User: The target is a FeoA domain protein from the Terrabacteria group: MEQKSVYDMDIGEKGVISDLLNFDIKTRHRFLDLGIAPQSKITLLNRVNFKHLYLIEVDDVEFCIRKVDAKNVIVTIE
The starting design is an antibody Fv: VH: QVQLVQSGAEVKKPGASVKVSCKASGYTFTDRSMHWVRQAPGQGLEWMGRIQPKKGTTKYAPRLQDRVTMTRDTSTSTVYMELSSLRSEDTAVYYCASFRRPDAYWGQGTTVTVSS VL: DVVMTQSPLSLPVTLGQPASISCKSSQSSEDDINSFLLNWFQQRPGQSPRRLIYQLSKRAPGVPDRFSGSGSGTDFTLKISRVEAEDVGVYYCLQKFGTVDLFGQGTRLEIK

Modelled complex:
């Protein structure tokens, strides 16, 4: 099974979040509180603002995250 | 076809609780959060919260979080919204809604009247 | 407290003329990038709401192309290029802030 960050996903690609271990503690807690967490389903919906922002869907909830954070959301592709 | 069918109208006294049900069909129940939105007579829409049915995780509007509880029963594809310590200001139509992108689906609404 | 403020609250329009509805957030969050997630809903008299616009500018299925959404930062606009009789109703923006969603107070569109 392939692993990659959200940054490296193709638009429309789906997977399951595997870990957030590369985030600092404060950012990791914020993402967990939003529901962006290991074992959640994720889809990359689009890249906007000159690819600085990543539009994602996690367990049917839409989020917009920055490129720097997208590099730290690790996903197992299926 | 996606359908959200809600329980019937309720009349309650101040201080009581109400529990409204919303049964989903036409999609995989656990794939989508269910939202609750209310509308007081002559007023706009107020988002109350959401529940993700697979995990049962919830988020509530801060103004309501001490009085609202959302639960689900995956075996019947049904979500529940319970509002406690009712006040006359809670008189409203209560909607469940599924925001399945690109569409959104809404229940028919449940009128809850709180009167002494 | 973050609020979404719509203007005007009441919008009488002549049939066939354009209409424009504004939605403005009172402040931005640290990650004020959620502007790309803005929704517009329409509620016709006596009906449940329906989605018109999602992700700022995308029309929901079945929504006529006379409806368009735009905006950036804290300021958002719904436009109707030519108002038809079936457009009577109340229009709401919906914006995500952190883990919660917030509706604007609504704009009532009427044919004058």
């Amino acid at each position: 099974m392939e692993q990659k960050s959200v940054y490296d996903m193709d638009i429309g690609e789906k997977g399951v979040i595997s870990d957030l271990l590369n985030f600092d503690i404060k950012t990791r807690h914020r993402f967990l509180d939003l529901g962006i967490a290991p074992q959640s389903k994720i889809t990359l919906l689009n890249r906007v603002n000159f690819k600085h922002l990543y539009l994602i869907e996690v367990d049917d909830v839409e989020f917009c995250i920055r490129k720097v954070d997208a590099k730290n959301v690790i996903v197992t592709i299926e | 076809q996606v359908q959200l069918v809600q329980s019937g109208a309720e009349v309650k006294k101040p201080g009581a609780s109400v529990k409204v049900s919303c049964k989903a069909s036409g999609y995989t129940f656990t794939d989508r959060s269910m939202h609750w939105v209310r509308q007081a007579p002559g007023q706009g829409l107020e988002w109350m919260g959401r529940i993700q049915p697979k995990k049962g995780t919830t988020k509530y509007a801060p103004r309501l979080q001490d009085r609202v509880t959302m639960t689900r029963d995956t075996s019947t594809s049904t979500v529940y919204m319970e509002l406690s310590s009712l006040r006359s200001e809670d008189t409203a139509v209560y909607y469940c809604a599924s925001f399945r992108r690109p569409d959104a689906y809404w229940g028919q609404g449940t009128t809850v009247t709180v009167s002494s | 407290d973050v609020v979404m403020t719509q203007s005007p609250l009441s919008l009488p329009v002549t049939l066939g003329q354009p209409a424009s509805i504004s939605c403005k957030s009172s402040q931005s969050s640290e990650d004020d990038i959620n502007s790309f997630l803005l929704n517009w809903f329409q509620q016709r008299p006596g009906q449940s709401p329906r989605r018109l616009i999602y992700q700022l500018s995308k029309r929901a299925p079945g929504v006529p192309d006379r409806f368009s959404g735009s905006g950036s930062g804290t300021d958002f606009t719904l436009k109707i290029s030519r108002v038809e009789a079936e457009d009577v109703g109340v229009y709401y923006c919906l914006q995500k802030f952190g883990t919660v969603d917030l509706f604007g107070q609504g704009t009532r569109l009427e044919i004058k």
How does it sit on the target?

Expert: Binder residues carry H: or L: for the heavy or light chain, numbered sequentially along each; target residues have no prefix. All structures and effects here come from computation, not from experiment.

The heavy chain faces an acidic patch. H:Arg32 forms a salt bridge with Glu57, H:Arg101 with Glu57 and Glu62, and H:Lys55 with Asp59, while H:Ser33 hydrogen-bonds to Asp60. In the light chain's CDR-L1, L:Ile33, L:Phe36 and L:Leu37 cover a largely hydrophobic strand surface that includes Val48, Leu53, Leu55, Phe63 and Cys64. Beside them, L:Asp31 pairs with Arg66.

User: What does H:Q52N/L:F36Y do?

Expert: It is predicted to be advantageous and becomes the running best. L:Tyr36 keeps the phenylalanine's contacts with Val48, Asn49 and Leu53 and also reaches Leu55, although L:Lys96 leaves Phe63. In CDR-H2, H:Asn52 only grazes Asp59 and Asp60, as the glutamine did. Wider hydrophobic coverage may help, but neither substitution is tested alone.

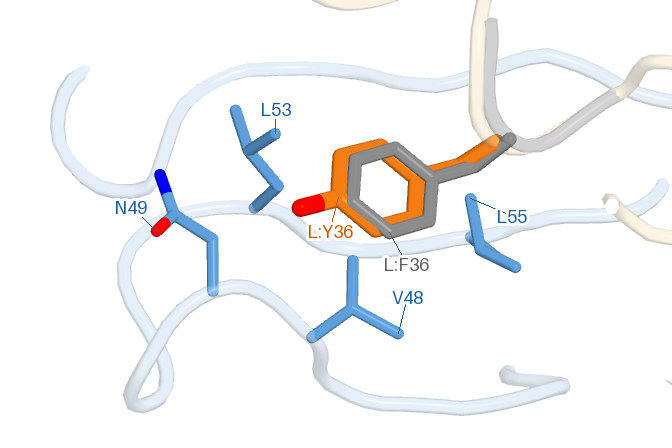
L:F36Y beside Val48, Asn49, Leu53 and Leu55, with the old side chain gray, the new one orange and target residues blue. Throughout, dashed lines are the polar contacts of just the one model drawn; the text follows the consensus of the predictions, so the two can differ.

User: What about L:I33V?

Expert: The predicted effect is neutral, so the running best stands. Valine retains the isoleucine's contacts with Leu53 and Cys64 and also meets Arg66. A smaller branched side chain seems sufficient here.

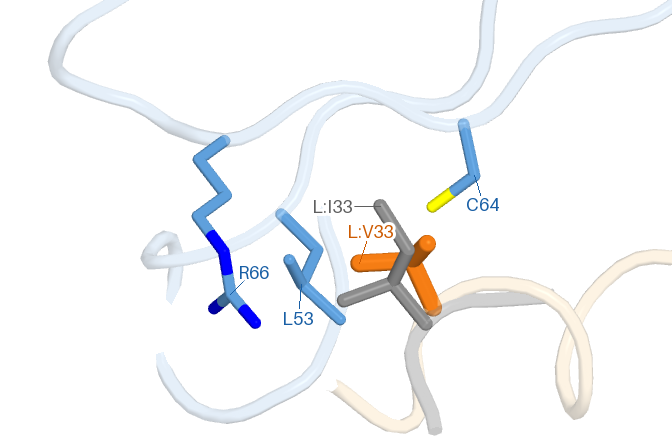
L:I33V with Leu53, Cys64 and Arg66.

User: And H:R50I/L:Y36E/L:L37I?

Expert: This is predicted to be tolerated, but is not kept. L:Glu36 holds Val48 and touches Cys64, giving up Asn49, Leu53 and Leu55. L:Ile37 stays against Glu62 and trades Phe63 and Cys64 for Leu55, while H:Ile50, like the arginine, only brushes Val61. Isoleucine may partly cover for the missing ring, though the contacts do not fully explain why a charge is accepted here.

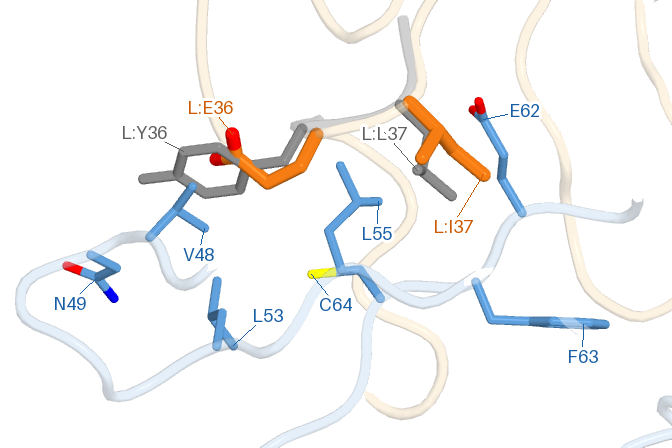
L:Y36E/L:L37I among Val48, Leu53, Leu55, Glu62, Phe63 and Cys64.

User: How does H:R32K/H:S33P/L:G98L fare?

Expert: It is predicted to be damaging. In CDR-H1, H:Lys32 loses the arginine's salt bridge to Glu57. H:Pro33, having neither a hydroxyl nor a backbone NH, rests against Asp60 without the serine's hydrogen bonds. Those losses probably outweigh the closer contact of L:Leu98 with Leu34.

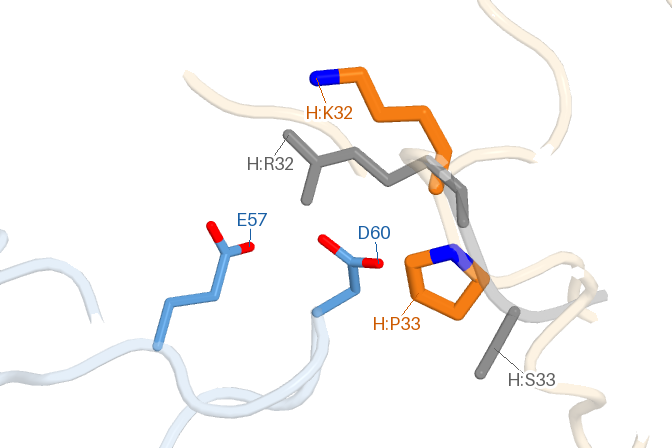
H:R32K/H:S33P with Glu57 and Asp60.

User: What happens with L:G98K?

Expert: The substitution is predicted to be tolerated, with no gain. Like glycine, lysine at this CDR-L3 position hardly reaches Leu34, so its charge probably contributes little.

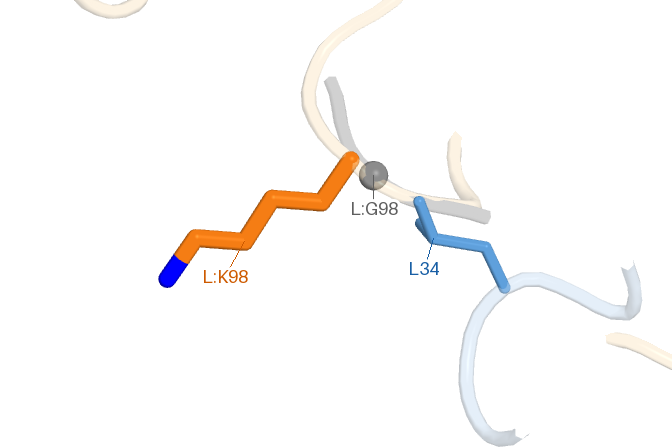
L:G98K near Leu34.

User: What is the effect of H:R101I/L:Y36N?

Expert: The predicted effect is negative. In CDR-H3, H:Ile101 still touches Glu62 but loses the arginine's salt bridges and its contact with Leu45. L:Asn36 retains only Leu53 from the tyrosine's patch. Both charge pairing and hydrophobic coverage shrink, and either could be responsible.

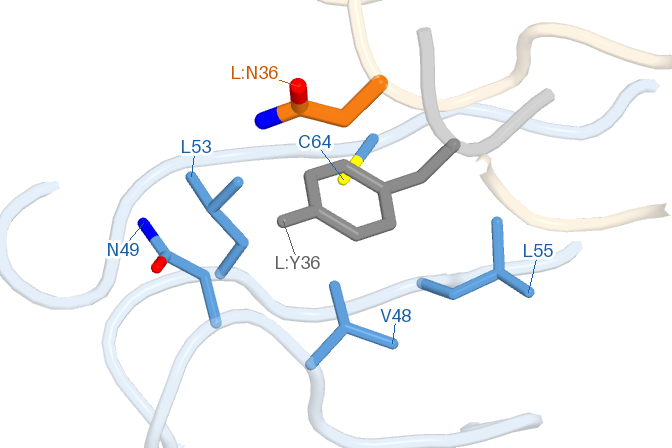
L:Y36N with Val48, Asn49, Leu53, Leu55 and Cys64.

User: How about L:L37F?

Expert: It is predicted to be strongly damaging. Phenylalanine keeps the leucine's contacts with Glu62, Phe63 and Cys64 and adds Leu55, while L:Gln55 loses its own contact with Leu55. That exchange hardly explains so large a drop; a rigid ring may fit poorly where leucine or isoleucine sits comfortably.

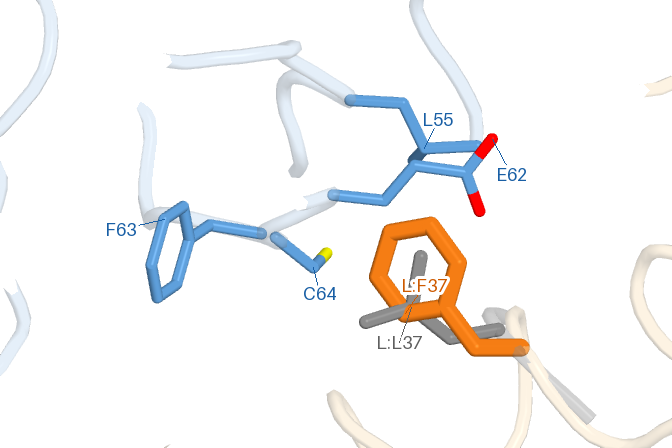
L:L37F against Leu55, Glu62, Phe63 and Cys64.

User: And L:Y36S/L:L37Y/L:K58L?

Expert: The predicted effect is strongly negative. The binder cannot be placed reliably, so its new contacts are unknown. The design removes the ring that covered Val48 and Leu53, replaces a lysine that only skimmed Asn46, and again makes L:37 aromatic. That last change is a plausible culprit, given the phenylalanine result, but it is not isolated.

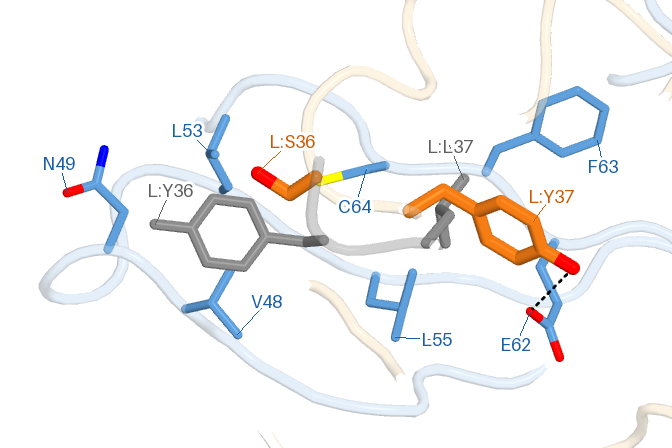
L:Y36S/L:L37Y with Val48, Leu53, Leu55, Glu62, Phe63 and Cys64.

User: What does H:N52T/L:Y36K do?

Expert: This pair is predicted to be damaging. L:Lys36 reaches Val48 and Leu53 but no longer Asn49 or Leu55. H:Thr52 stays peripheral, near Asp59 and Val61, yet H:Ser33 loses its side-chain hydrogen bond to Asp60. The cost could arise in either chain.

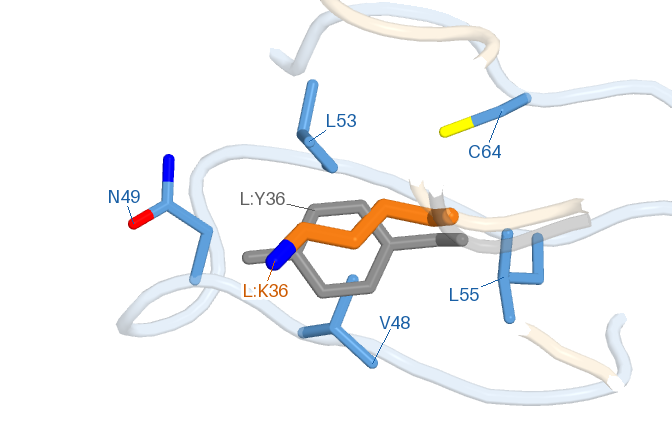
L:Y36K with Val48, Asn49, Leu53, Leu55 and Cys64.

User: What about L:G98N?

Expert: Its predicted effect is neutral, and it is not carried forward. Asparagine is as marginal to Leu34 as glycine. Elsewhere L:Ile33 gains contact with Ile65 and Arg66, to no evident benefit.

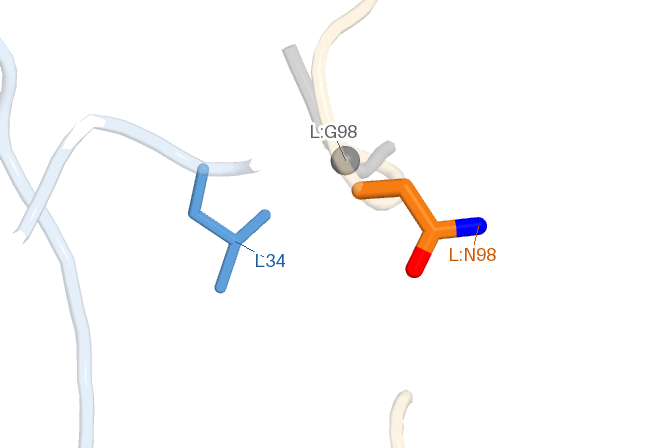
L:G98N near Leu34.

User: How does H:S33A/H:R101G/L:Y36L fare?

Expert: It is predicted to be damaging. H:Ala33 loses the hydrogen bonds to Asp60, and H:Gly101 offers only a backbone hydrogen bond to Glu62 in place of the arginine's salt bridges. L:Leu36 covers just Leu53 and Cys64. H:Arg100 takes over Glu57 from H:Arg32, and H:Asn52 bonds to the Asp59 backbone, but this apparently does not compensate.

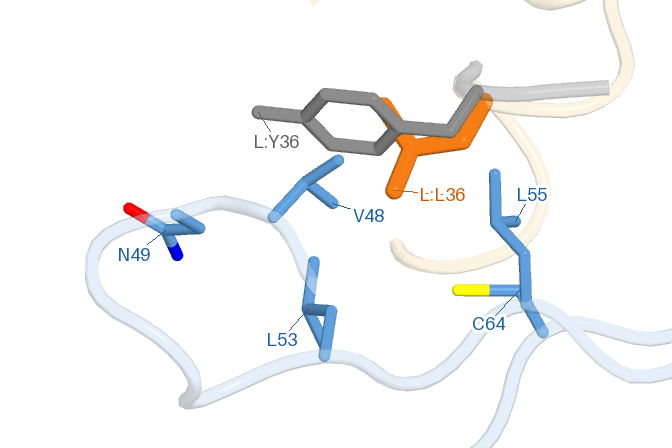
L:Y36L with Val48, Asn49, Leu53, Leu55 and Cys64.

User: And H:S33N?

Expert: The predicted effect is positive, making this the running best. Serine bonded only to Asp60. Asparagine keeps the bond from its own backbone to Asp60, lies against that residue, and hydrogen-bonds to the backbones of Asp59 and Asp60. H:Arg32 also gains a salt bridge to Asp60. The longer amide side chain seems well matched to this target loop's exposed backbone.

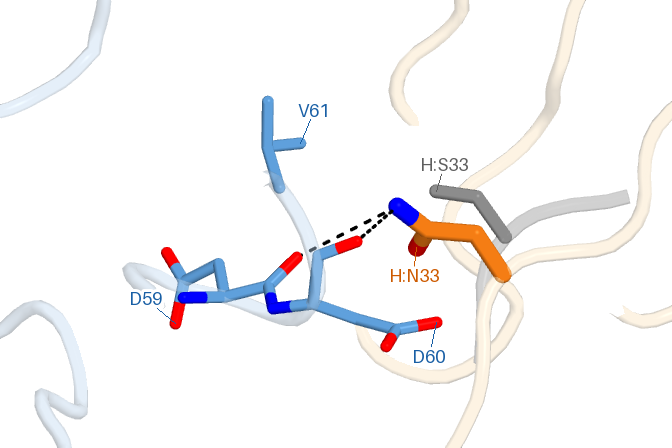
H:S33N with Asp59, Asp60 and Val61.

User: What happens with H:T57D/L:S35A?

Expert: Both together are predicted to be tolerated, leaving the running best unchanged. Neither position, in CDR-H2 and CDR-L1 respectively, touches the target consistently before or after.

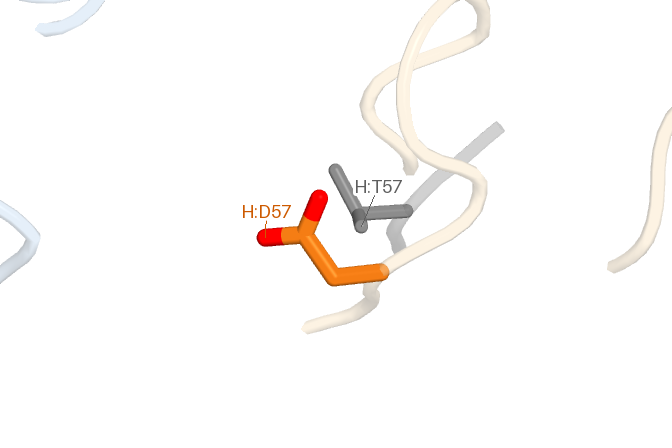
H:T57D, with no target residue close enough to draw.

User: What is the effect of L:K96L/L:T99I?

Expert: The predicted effect is neutral, so the pair is not kept. In CDR-L3, L:Leu96 holds Glu62 but gives up Phe63, and L:Ile99 meets Leu34 as threonine did. H:Arg101 loses Glu62, which suggests that this salt bridge is dispensable.

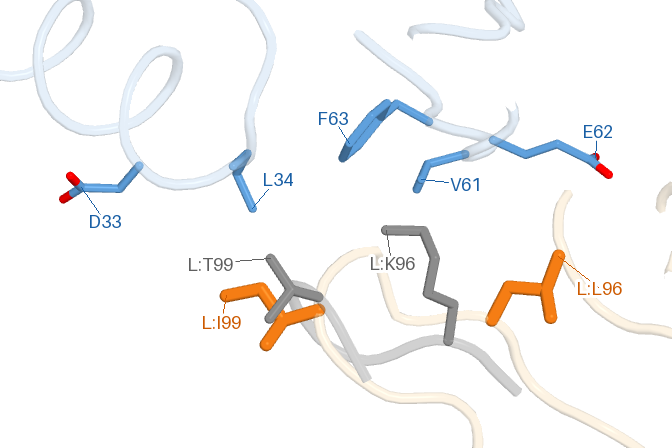
L:K96L/L:T99I with the target's Asp33, Leu34, Val61, Glu62 and Phe63.

User: How about H:N33A?

Expert: It is predicted to be damaging. Alanine keeps the bond from its own backbone to Asp60 but cannot replace the amide's bonds to the Asp59 and Asp60 backbones. H:Arg32 also loses its salt bridges to Glu57 and Asp60. The asparagine therefore seems both to grip the loop and to help position its neighbor.

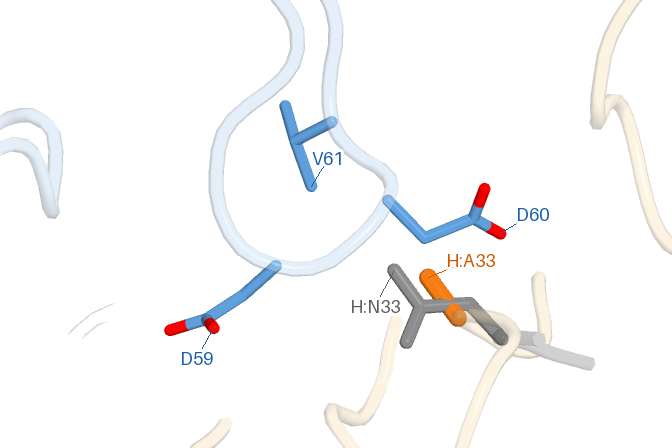
H:N33A with Asp59, Asp60 and Val61.

User: And H:D31E?

Expert: This substitution is predicted to be tolerated, without improving on the running best. Either acid sits at the edge of CDR-H1 and only grazes Asp60, so the extra length changes little.

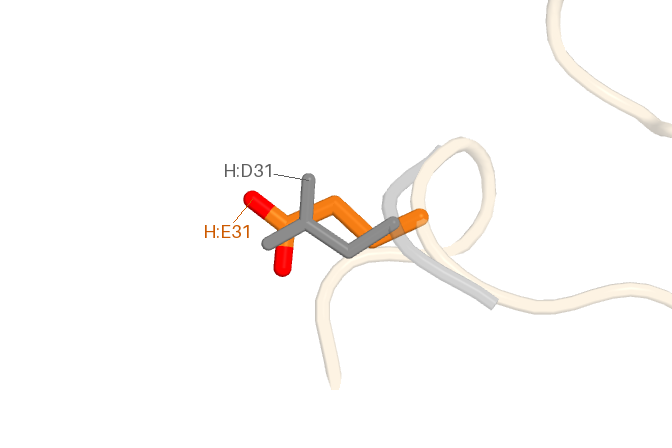
H:D31E, with no target residue near enough to show.

User: What does L:S29D/L:K96L/L:F97L do?

Expert: It is predicted to be advantageous and becomes the running best. Positions L:29 and L:97 have no lasting target contact before or after, and L:Leu96 again keeps Glu62 but not Phe63. H:Lys59 gains a hydrogen bond to the backbone of the target's Asp33. Meanwhile H:Arg101 loses its Glu62 salt bridge, L:Tyr36 leaves Leu55, and L:Thr99 leaves Leu34. These contacts do not clearly explain the gain; an indirect effect on loop shape is possible.

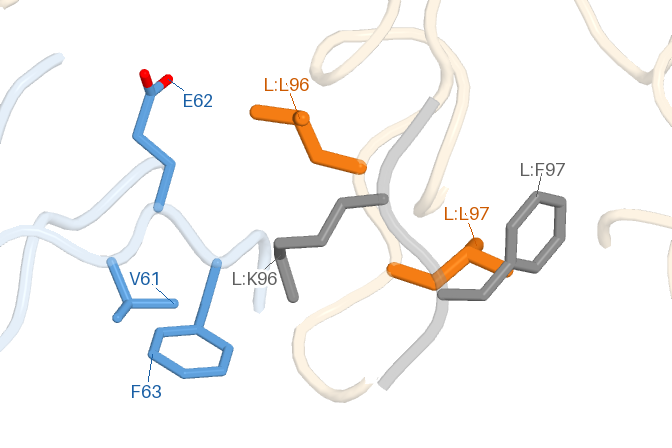
L:K96L/L:F97L with Val61, Glu62 and Phe63.

User: How does L:Y36H/L:G98F fare?

Expert: The predicted effect is strongly negative. L:His36 keeps Val48 but loses Leu53, while L:Phe98 presses against Leu34 and Phe63, where glycine only skirted Val61 and Phe63. Reduced coverage or crowding by the new ring could be responsible. Leucine at L:98 also appeared in a damaging design, although lysine and asparagine were tolerated.

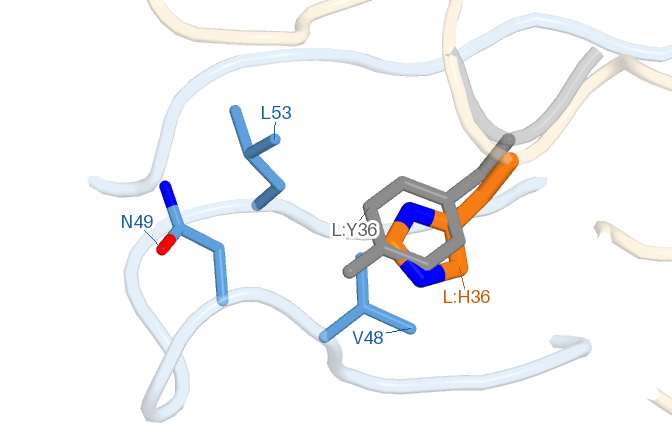
L:Y36H with Val48, Asn49 and Leu53.

User: Which design is best overall?

Expert: The one carrying H:S33N/H:Q52N/L:S29D/L:F36Y/L:K96L/L:F97L, which is predicted to be far better than the start and has a confidently modelled interface.
Its sequence is: VH: QVQLVQSGAEVKKPGASVKVSCKASGYTFTDRNMHWVRQAPGQGLEWMGRINPKKGTTKYAPRLQDRVTMTRDTSTSTVYMELSSLRSEDTAVYYCASFRRPDAYWGQGTTVTVSS VL: DVVMTQSPLSLPVTLGQPASISCKSSQSDEDDINSYLLNWFQQRPGQSPRRLIYQLSKRAPGVPDRFSGSGSGTDFTLKISRVEAEDVGVYYCLQLLGTVDLFGQGTRLEIK

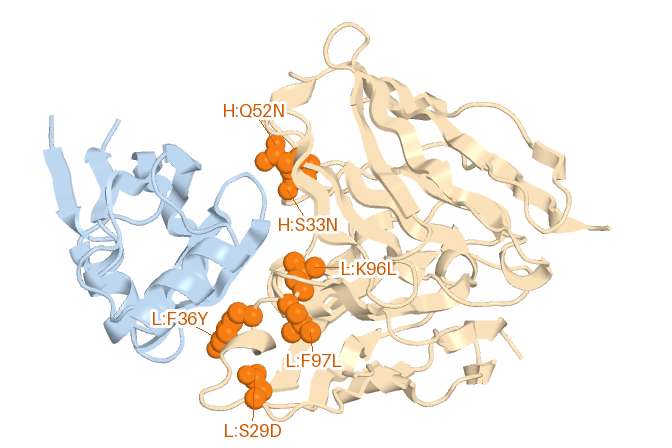
The final complex, with the target pale blue, the binder pale orange and side chains that differ from the start as orange spheres.

User: What does this target want from a binder?

Expert: The predictions favor hydrogen bonds and positive charge at the acidic patch, alongside well-fitted hydrophobic groups on the strands. The clearest preference is asparagine at H:33, gripping the Asp59–Asp60 loop. The best design also pairs H:Arg101 with Glu57, H:Lys55 with Asp59 and L:Asp31 with Arg66, though none of these pairs is tested alone.

On the strands, the predictions favor a branched aliphatic residue at L:33 near Cys64, and leucine or isoleucine at L:37 near Leu55 and Glu62. Tyrosine at L:36, over Val48 and Leu53, is the best-supported choice, but its replacements all come with other substitutions, and glutamate is tolerated in one combination.

The main things to avoid are an aromatic ring at L:37 and alanine at H:33. With less certainty, the predictions also argue against proline at H:33, removing H:Arg101, and a large hydrophobic side chain at L:98.